# A nanobody against a C40 family peptidase

The binder covers a mixed surface on a C40 family peptidase from Pseudomonadota: a loop, neighboring strands with charged side chains, and a patch rich in aromatic residues. Every structure and binding outcome here is a computational prediction, not a measurement.

Target sequence: MPQAIPDWAADFVGLPFRVGGRDRSGLDCWGLLVVVLQERFGLDVPVFDGIDFAGDRDRGSIAQFMAEHMDNWIEVPVGQEQPGDGILLRMMGHPVHVGVVVARGWMLHIEQGIDACLERYDGPQWRRRVIGFYRYYVG

Starting nanobody: EVQLVESGGGLVQTGGSLRLSCTASGSISRFFLMGWYRQVPGTQYELVAGILSSGRIFYEDSVKGRFTISRDNAKNTLYLQMNSLKPEDTGMYYCAGITFPPFGASWGQGTQVTVSS

Modelled complex:
């Protein structure tokens, strides 16, 4: 039996797409994941919005900042994913695509041309495109 | 900025083999995902083989069993061994390194693979 979609997932359906978007007025795929984790799961995931890094002198601090936040994600084995986990997908014309698991077999995601929506990641459209699952935690 | 340079493409007959190489100007161990992307004429590119930072390997279904991805971190080089090549494998092959979260990709210039019937 597939799991029921939680009521909270509906709160995100229909949010609009915006390149580089990081709040409810417009989101890209990373932005949707961040907003869901922040609002529903209380996780302070790095937004990577509008950081103005200047010159070669700041390369070390930019790399250190990114490294500190990249290590907070751990790979979750297939079948052990849970609501709040990120899902990484292969998508034509994109290096990678990201969604967020909301229930077994269900993800929230957004891409240019569509509003945020629920789709099955284990159905015919997506099951062969799943690269993996990832869980954020603070350490 | 890490620069990536592909080599090893060319013209090969159906059933033949090629080995692609991708040499990086810096450490490849920093990438969450390193992969080979293929652009078949008239289509958009897509990931066909990748190595995640955990060491786990991904293959797109149409190349599984025929292509083998590997890396040599000491040489900062990613490889794609392509066996049993088919005309459908014809395309431009790109090497890319992805940081997580996926904010950007470092791309090579691409190397052409042409498989004749």
């Amino acid at each position: 039996m597939p799991q029921a979609i939680p009521d909270w997932a509906a709160d995100f359906v229909g949010l609009p797409f915006r390149v580089g978007g990081r709040d409810r007025s417009g989101l890209d795929c990373w932005g949707l994941l961040v907003v869901v984790l922040q609002e529903r799961f209380g996780l302070d995931v790095p937004v990577f919005d509008g950081i103005d890094f200047a010159g070669d002198r700041d390369r070390g601090s930019i790399a250190q900042f990114m490294a500190e936040h990249m290590d907070n994600w751990i790979e979750v084995p297939v079948g052990q994913e849970q609501p709040g986990d990120g899902i990484l997908l292969r998508m034509m014309g994109h290096p990678v695509h990201v969604g967020v698991v909301v229930a077994r077999g269900w993800m929230l995601h957004i891409e240019q041309g569509i509003d945020a929506c629920l789709e099955r990641y284990d159905g015919p459209q997506w099951r062969r495109r799943v690269i993996g699952f990832y869980r954020y935690y603070v350490g | 900025e890490v620069q990536l340079v592909e080599s090893g493409g060319g013209l090969v007959q159906t059933g033949g083999s090629l080995r692609l190489s991708c040499t990086a100007s810096g450490s490849i161990s920093r990438f969450f995902l390193m992969g080979w992307y293929r652009q078949v004429p008239g289509t958009q590119y897509e990931l066909v083989a990748g190595i995640l930072s955990s060491g786990r390997i991904f293959y797109e279904d149409s190349v599984k069993g025929r292509f083998t991805i590997s890396r040599d971190n000491a040489k900062n080089t990613l490889y794609l061994q392509m066996n049993s090549l088919k005309p459908e494998d014809t395309g431009m092959y790109y090497c890319a390194g992805i940081t997580f979260p996926p904010f950007g990709a470092s791309w090579g210039q691409g190397t052409q693979v042409t498989v004749s019937s």

Numbering runs sequentially along each chain, without an antibody scheme. "Position" always refers to the binder, whose three variable loops are the CDRs.

## Trial 1

Four mutations come together: F to E at position 58 in CDR2 and, in CDR3, T to R at 99, F to R at 100 and F to H at 103. The original residues meet target R90, M66 (faintly), W73 and W30, respectively.

Next to the starting design, this variant is predicted to bind far worse. No reliable pose emerges. Replacing three phenylalanines with polar residues may sacrifice too much hydrophobic contact.

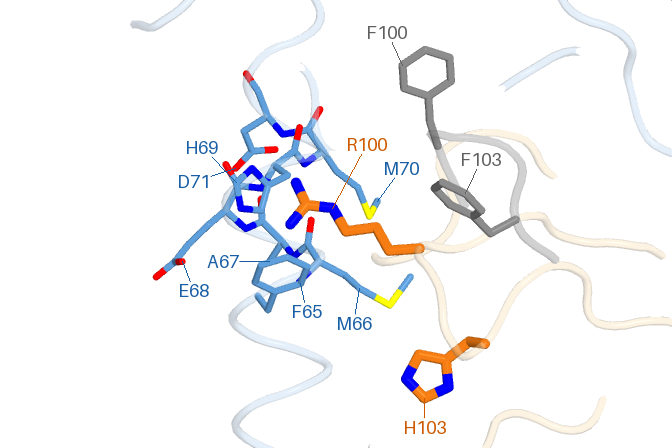
Positions 100 (F to R) and 103 (F to H) on the earlier pose near target M66 and M70, with old side chains gray, new ones orange and target residues blue. These views use one predicted model apiece and draw its polar contacts as dashes; the discussion ignores those that don't recur across predictions.

## Trial 2

The mutation is P to K at position 102, where the CDR3 proline grazes target W30.

It renders the binder less potent in the prediction. Lysine reaches target I51, F53, I62 and M66, nonpolar neighbors that probably suit its charge poorly. Losing proline's rigidity may also matter.

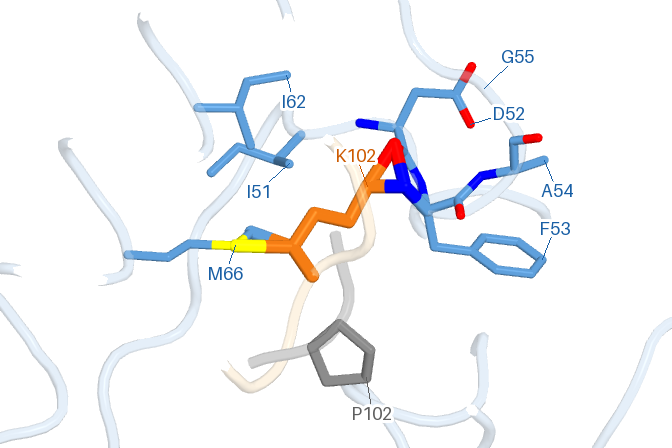
P to K at position 102, with target I51, F53, I62 and M66.

## Trial 3

CDR3 takes F to L at position 103 and A to W at 105. The phenylalanine rests on target W30, the alanine on target P95.

With both present, predicted binding appears diminished. Both contacts survive, leucine adds target F53, and binder I98 reaches target P95, so the contacts do not explain the decline.

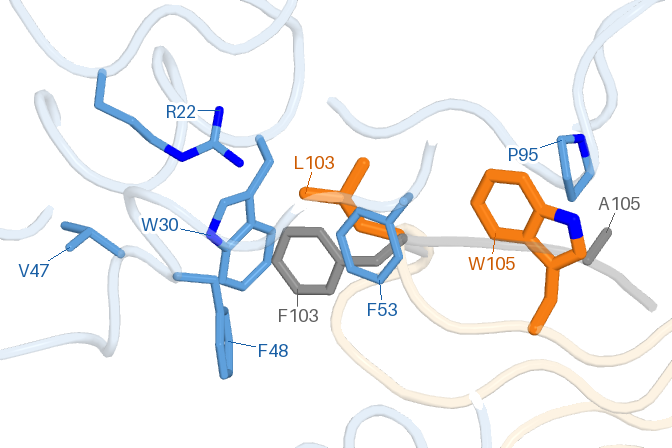
F to L at position 103 and A to W at 105, with target W30, F53 and P95.

## Trial 4

This trial pairs F to L at position 100, which lies against target W73, with P to T at 102, which brushes target W30.

Once both are in the sequence, affinity is expected to be lower. Leucine only skims target M66 and W73, while threonine meets target F53 and binder P101 gains target M66. Looser packing at 100 or a more flexible loop could be responsible.

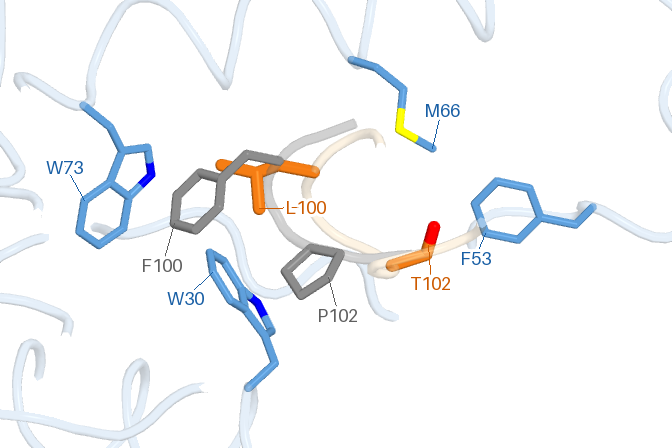
F to L at position 100 and P to T at 102, with the old binder overlaid on the new pose, near target F53, M66 and W73.

## Trial 5

The mutations are L to M at position 52 in CDR2, F to Y at 100, P to G at 101 and F to Y at 103. Beforehand, 52 touches target I131, 100 touches W73, 101 touches W30 and F48, and 103 touches W30.

The modeled complex suggests that this set greatly loosens binding. The pose shifts: methionine adds target Y134, the tyrosines meet target F48 and D28, and glycine hardly reaches W30. Lost proline packing is one possible cause.

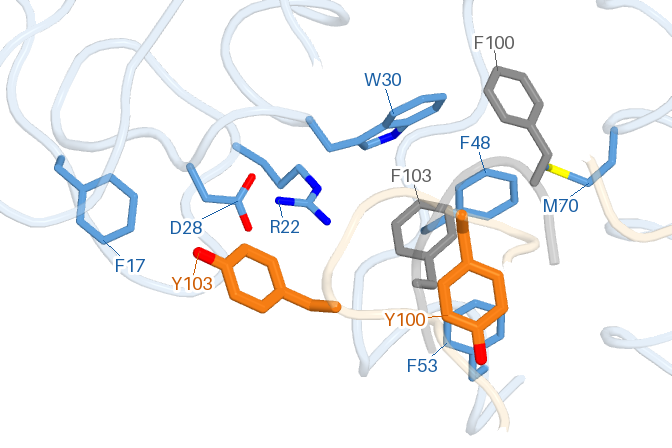
F to Y at positions 100 and 103, with target D28, W30 and F48.

## Trial 6

Here the mutations are R to L at position 30 in CDR1, I to T at 57 in CDR2, F to L at 100 and G to A at 104. Arginine grazes target M70 and phenylalanine lies on target W73; the other two lack steady contacts.

Next to the starting design, the variant is predicted to bind better, and all four mutations carry forward. Binder L30 meets target A63, and L100 and F32 meet target M70; 57 and 104 still make no steady contact. The framework gains hydrogen bonds to target H94 and R90, while binder S54 loses one to target E75. Nonpolar packing on the target helix may help, but no mutation earns individual credit.

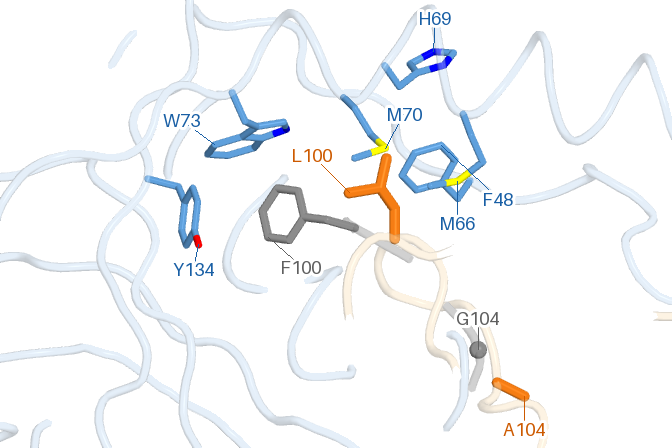
F to L at position 100 and G to A at 104, with target M66, M70 and W73.

## Trial 7

Two reversions, L to R at position 30 and L to F at 100, accompany T to V at 99 and P to T at 102. The outgoing residues contact target A63, M70, M66 and F48, respectively.

The set leaves predicted potency about level with the best design so far, which stays. Phenylalanine spreads across target W30, H69, M70 and W73, while the other three make little or no contact. Gains and losses may cancel.

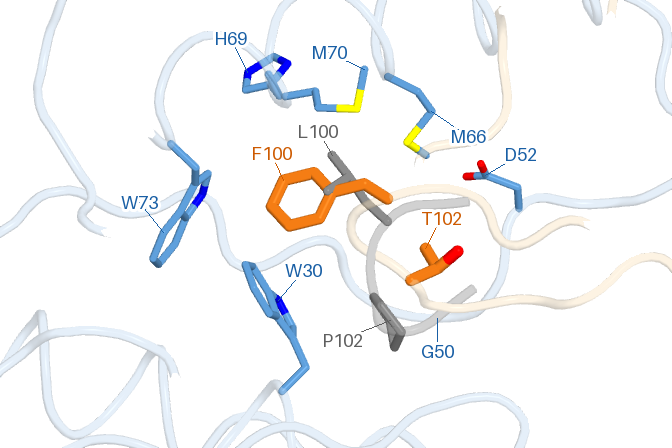
L to F at position 100 and P to T at 102, with target W30, M66, M70 and W73.

## Trial 8

The mutations are L to V at position 33, S to R at 53, L to V at 100 and P to E at 102. Position 33 has no steady contact, 53 brushes target M70, 100 rests on it, and 102 rests on target F48.

In their presence, predicted binding appears sharply diminished, with no dependable pose. Two new charges beside nonpolar surface are plausible culprits.

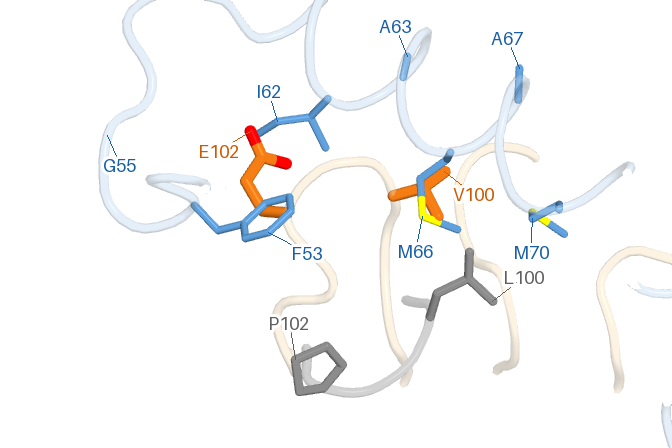
L to V at position 100 and P to E at 102 on the earlier pose, near target F53, M66 and M70.

## Trial 9

This trial combines F to N at position 32 in CDR1, S to V at 53, L to I at 100 and P to L at 101. The phenylalanine spans target M70, L88 and Y134; 53 and 100 adjoin M70, and 101 lies on target W30.

With these in place, expected affinity is much lower. Asparagine scarcely touches M70, and valine has no steady partner. Isoleucine moves onto target W73, L88 and Y134, leucine meets several target aromatics, and binder Y45 loses its hydrogen bond to target H94. The new CDR3 packing may fail to compensate for the missing ring.

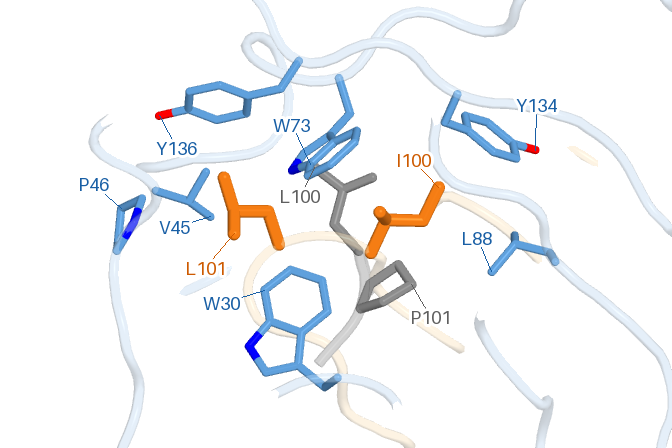
L to I at position 100 and P to L at 101, with the old binder overlaid on the new pose, near target W30, W73 and L88.

## Trial 10

The mutation is S to R at position 54, where the CDR2 serine lightly touches target E75.

The model suggests that it tightens binding, and it is kept. Arginine forms a salt bridge with target D71, so a long, positive side chain likely suits this acidic edge.

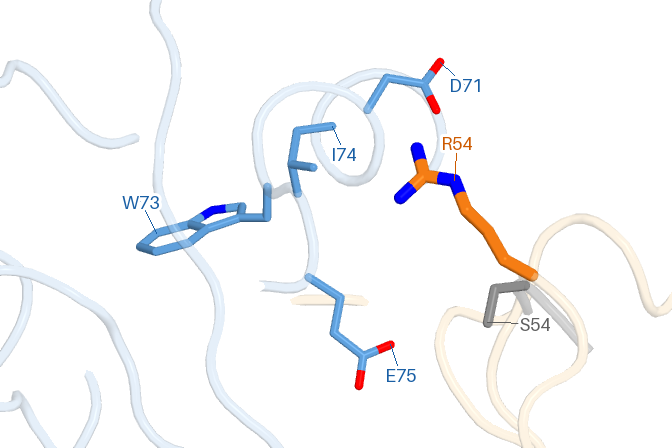
S to R at position 54, with target D71 and E75.

## Trial 11

Next comes R to F at position 54, replacing the partner of target D71.

Against the best design so far, this variant is predicted to bind far worse. Phenylalanine settles on target E75 and Y134, and binder F58 leaves target R90. Although binder L100 gains packing, a ring apparently cannot substitute for the charge pair.

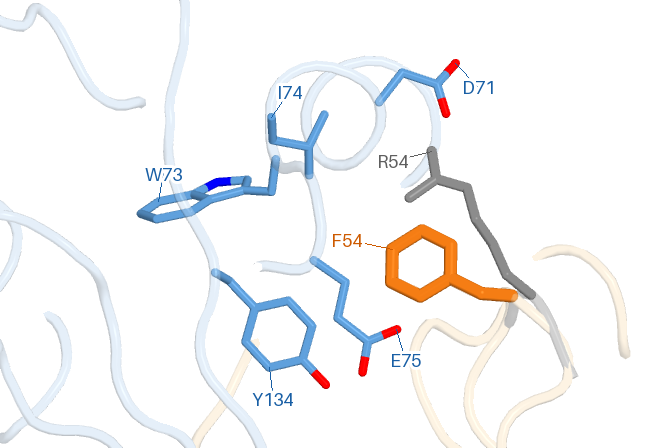
R to F at position 54, with target D71, E75 and Y134.

## Trial 12

The mutation is F to Y at position 32, which sits against target L88 and Y134.

It makes the binder less potent in the model. Tyrosine touches target M70 and Y134 but loses L88, suggesting that its hydroxyl fits this nonpolar site poorly.

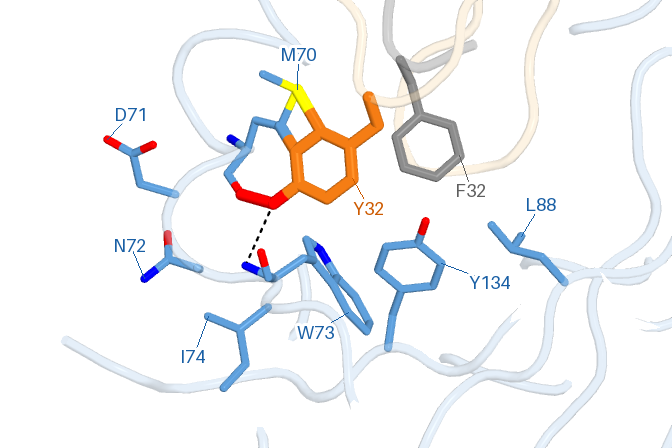
F to Y at position 32, with target M70, L88 and Y134.

## Trial 13

The mutations are L to R at position 30, R to S at 54, R to K at 56 and P to G at 101. Beforehand, 30 touches target A67, 54 pairs with D71, 56 pairs with E75 and hydrogen-bonds to I131's backbone, and 101 rests on W30 and F48.

With this set, predicted binding appears weaker. Lysine preserves the contacts at 56 and R30 meets target A63, but serine loses the salt bridge and glycine retains only faint contacts. Those losses are the likelier causes.

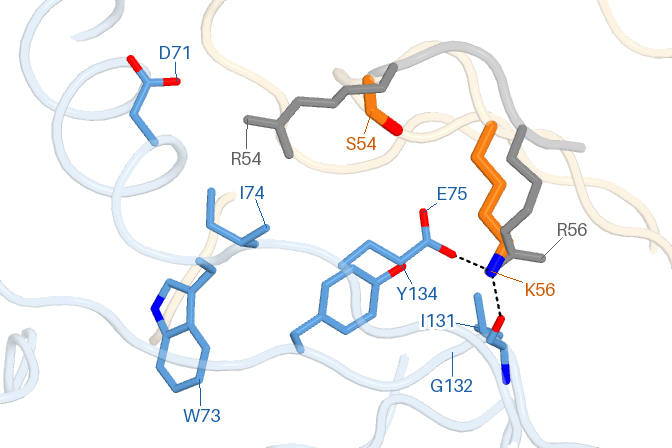
R to S at position 54 and R to K at 56, with target D71, E75 and I131.

## Trial 14

This trial pairs L to I at position 52, against target I131, with T to L at 99, against target M66.

Once both are present, expected affinity is higher, and both carry forward. Isoleucine only brushes target I131 and Y134, while leucine covers target A63 and M66. Binder E1 gains a salt bridge to target R59, and L100 reaches target W30 as P101 leaves it. Better helix packing may explain the gain, though neither mutation is isolated.

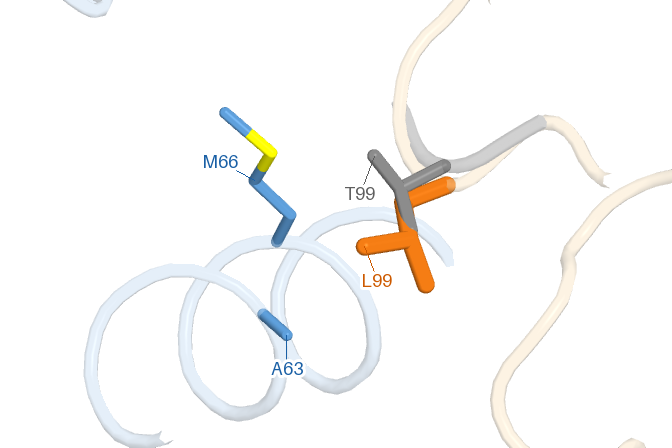
T to L at position 99, with target A63 and M66.

## Trial 15

The mutations are F to L at position 32, which spans target M70, L88 and Y134, and R to K at 56, which holds target E75 and I131.

The modeling suggests much looser binding and yields no trustworthy pose. Since lysine kept its contacts in trial 13, the lost ring is the stronger suspect.

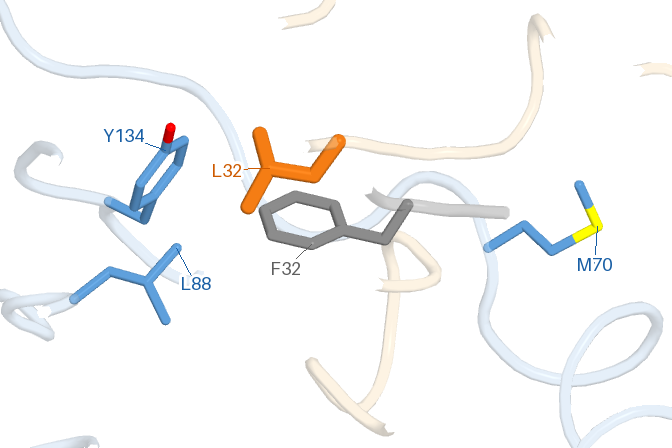
F to L at position 32, with target M70, L88 and Y134.

## What this target wants

The best design comes from trial 14 and is predicted to bind far better than the start, with a confidently modeled interface. It carries L30, I52, R54, T57, L99, L100 and A104.

Final nanobody: EVQLVESGGGLVQTGGSLRLSCTASGSISLFFLMGWYRQVPGTQYELVAGIISRGRTFYEDSVKGRFTISRDNAKNTLYLQMNSLKPEDTGMYYCAGILLPPFAASWGQGTQVTVSS

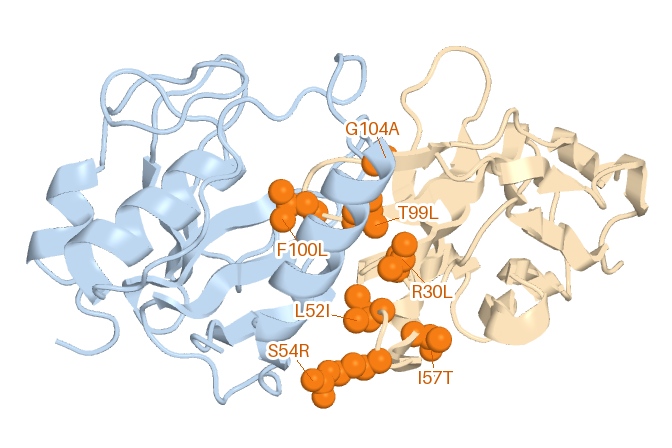
The final complex, with the target pale blue, the binder pale orange and mutated side chains as orange spheres.

The predictions favor a nonpolar center. Phenylalanine at position 32 covers target M70, L88 and Y134, and every variant replacing it fares worse. Leucines at 30, 99 and 100 line the target helix from A63 to A67, though none is tested alone and 100 can also accommodate phenylalanine. Binder P101, P102 and F103 complete the hydrophobic face.

At the acidic edge, the predictions favor positive charge: binder R56 pairs with target E75, and arginine is the best residue tried at 54, although its bridge to target D71 does not persist in the final model. The unmutated framework residues Y37, Y45, L47 and W107 hold the target's R90 to P95 loop, while E1 and D61 pair with target R59 and R128.

The predictions argue against lysine at 102, phenylalanine at 54 and tyrosine at 32. Less certainly, since they appear only in combinations, they also disfavor glycine at 101 and other charges in CDR3.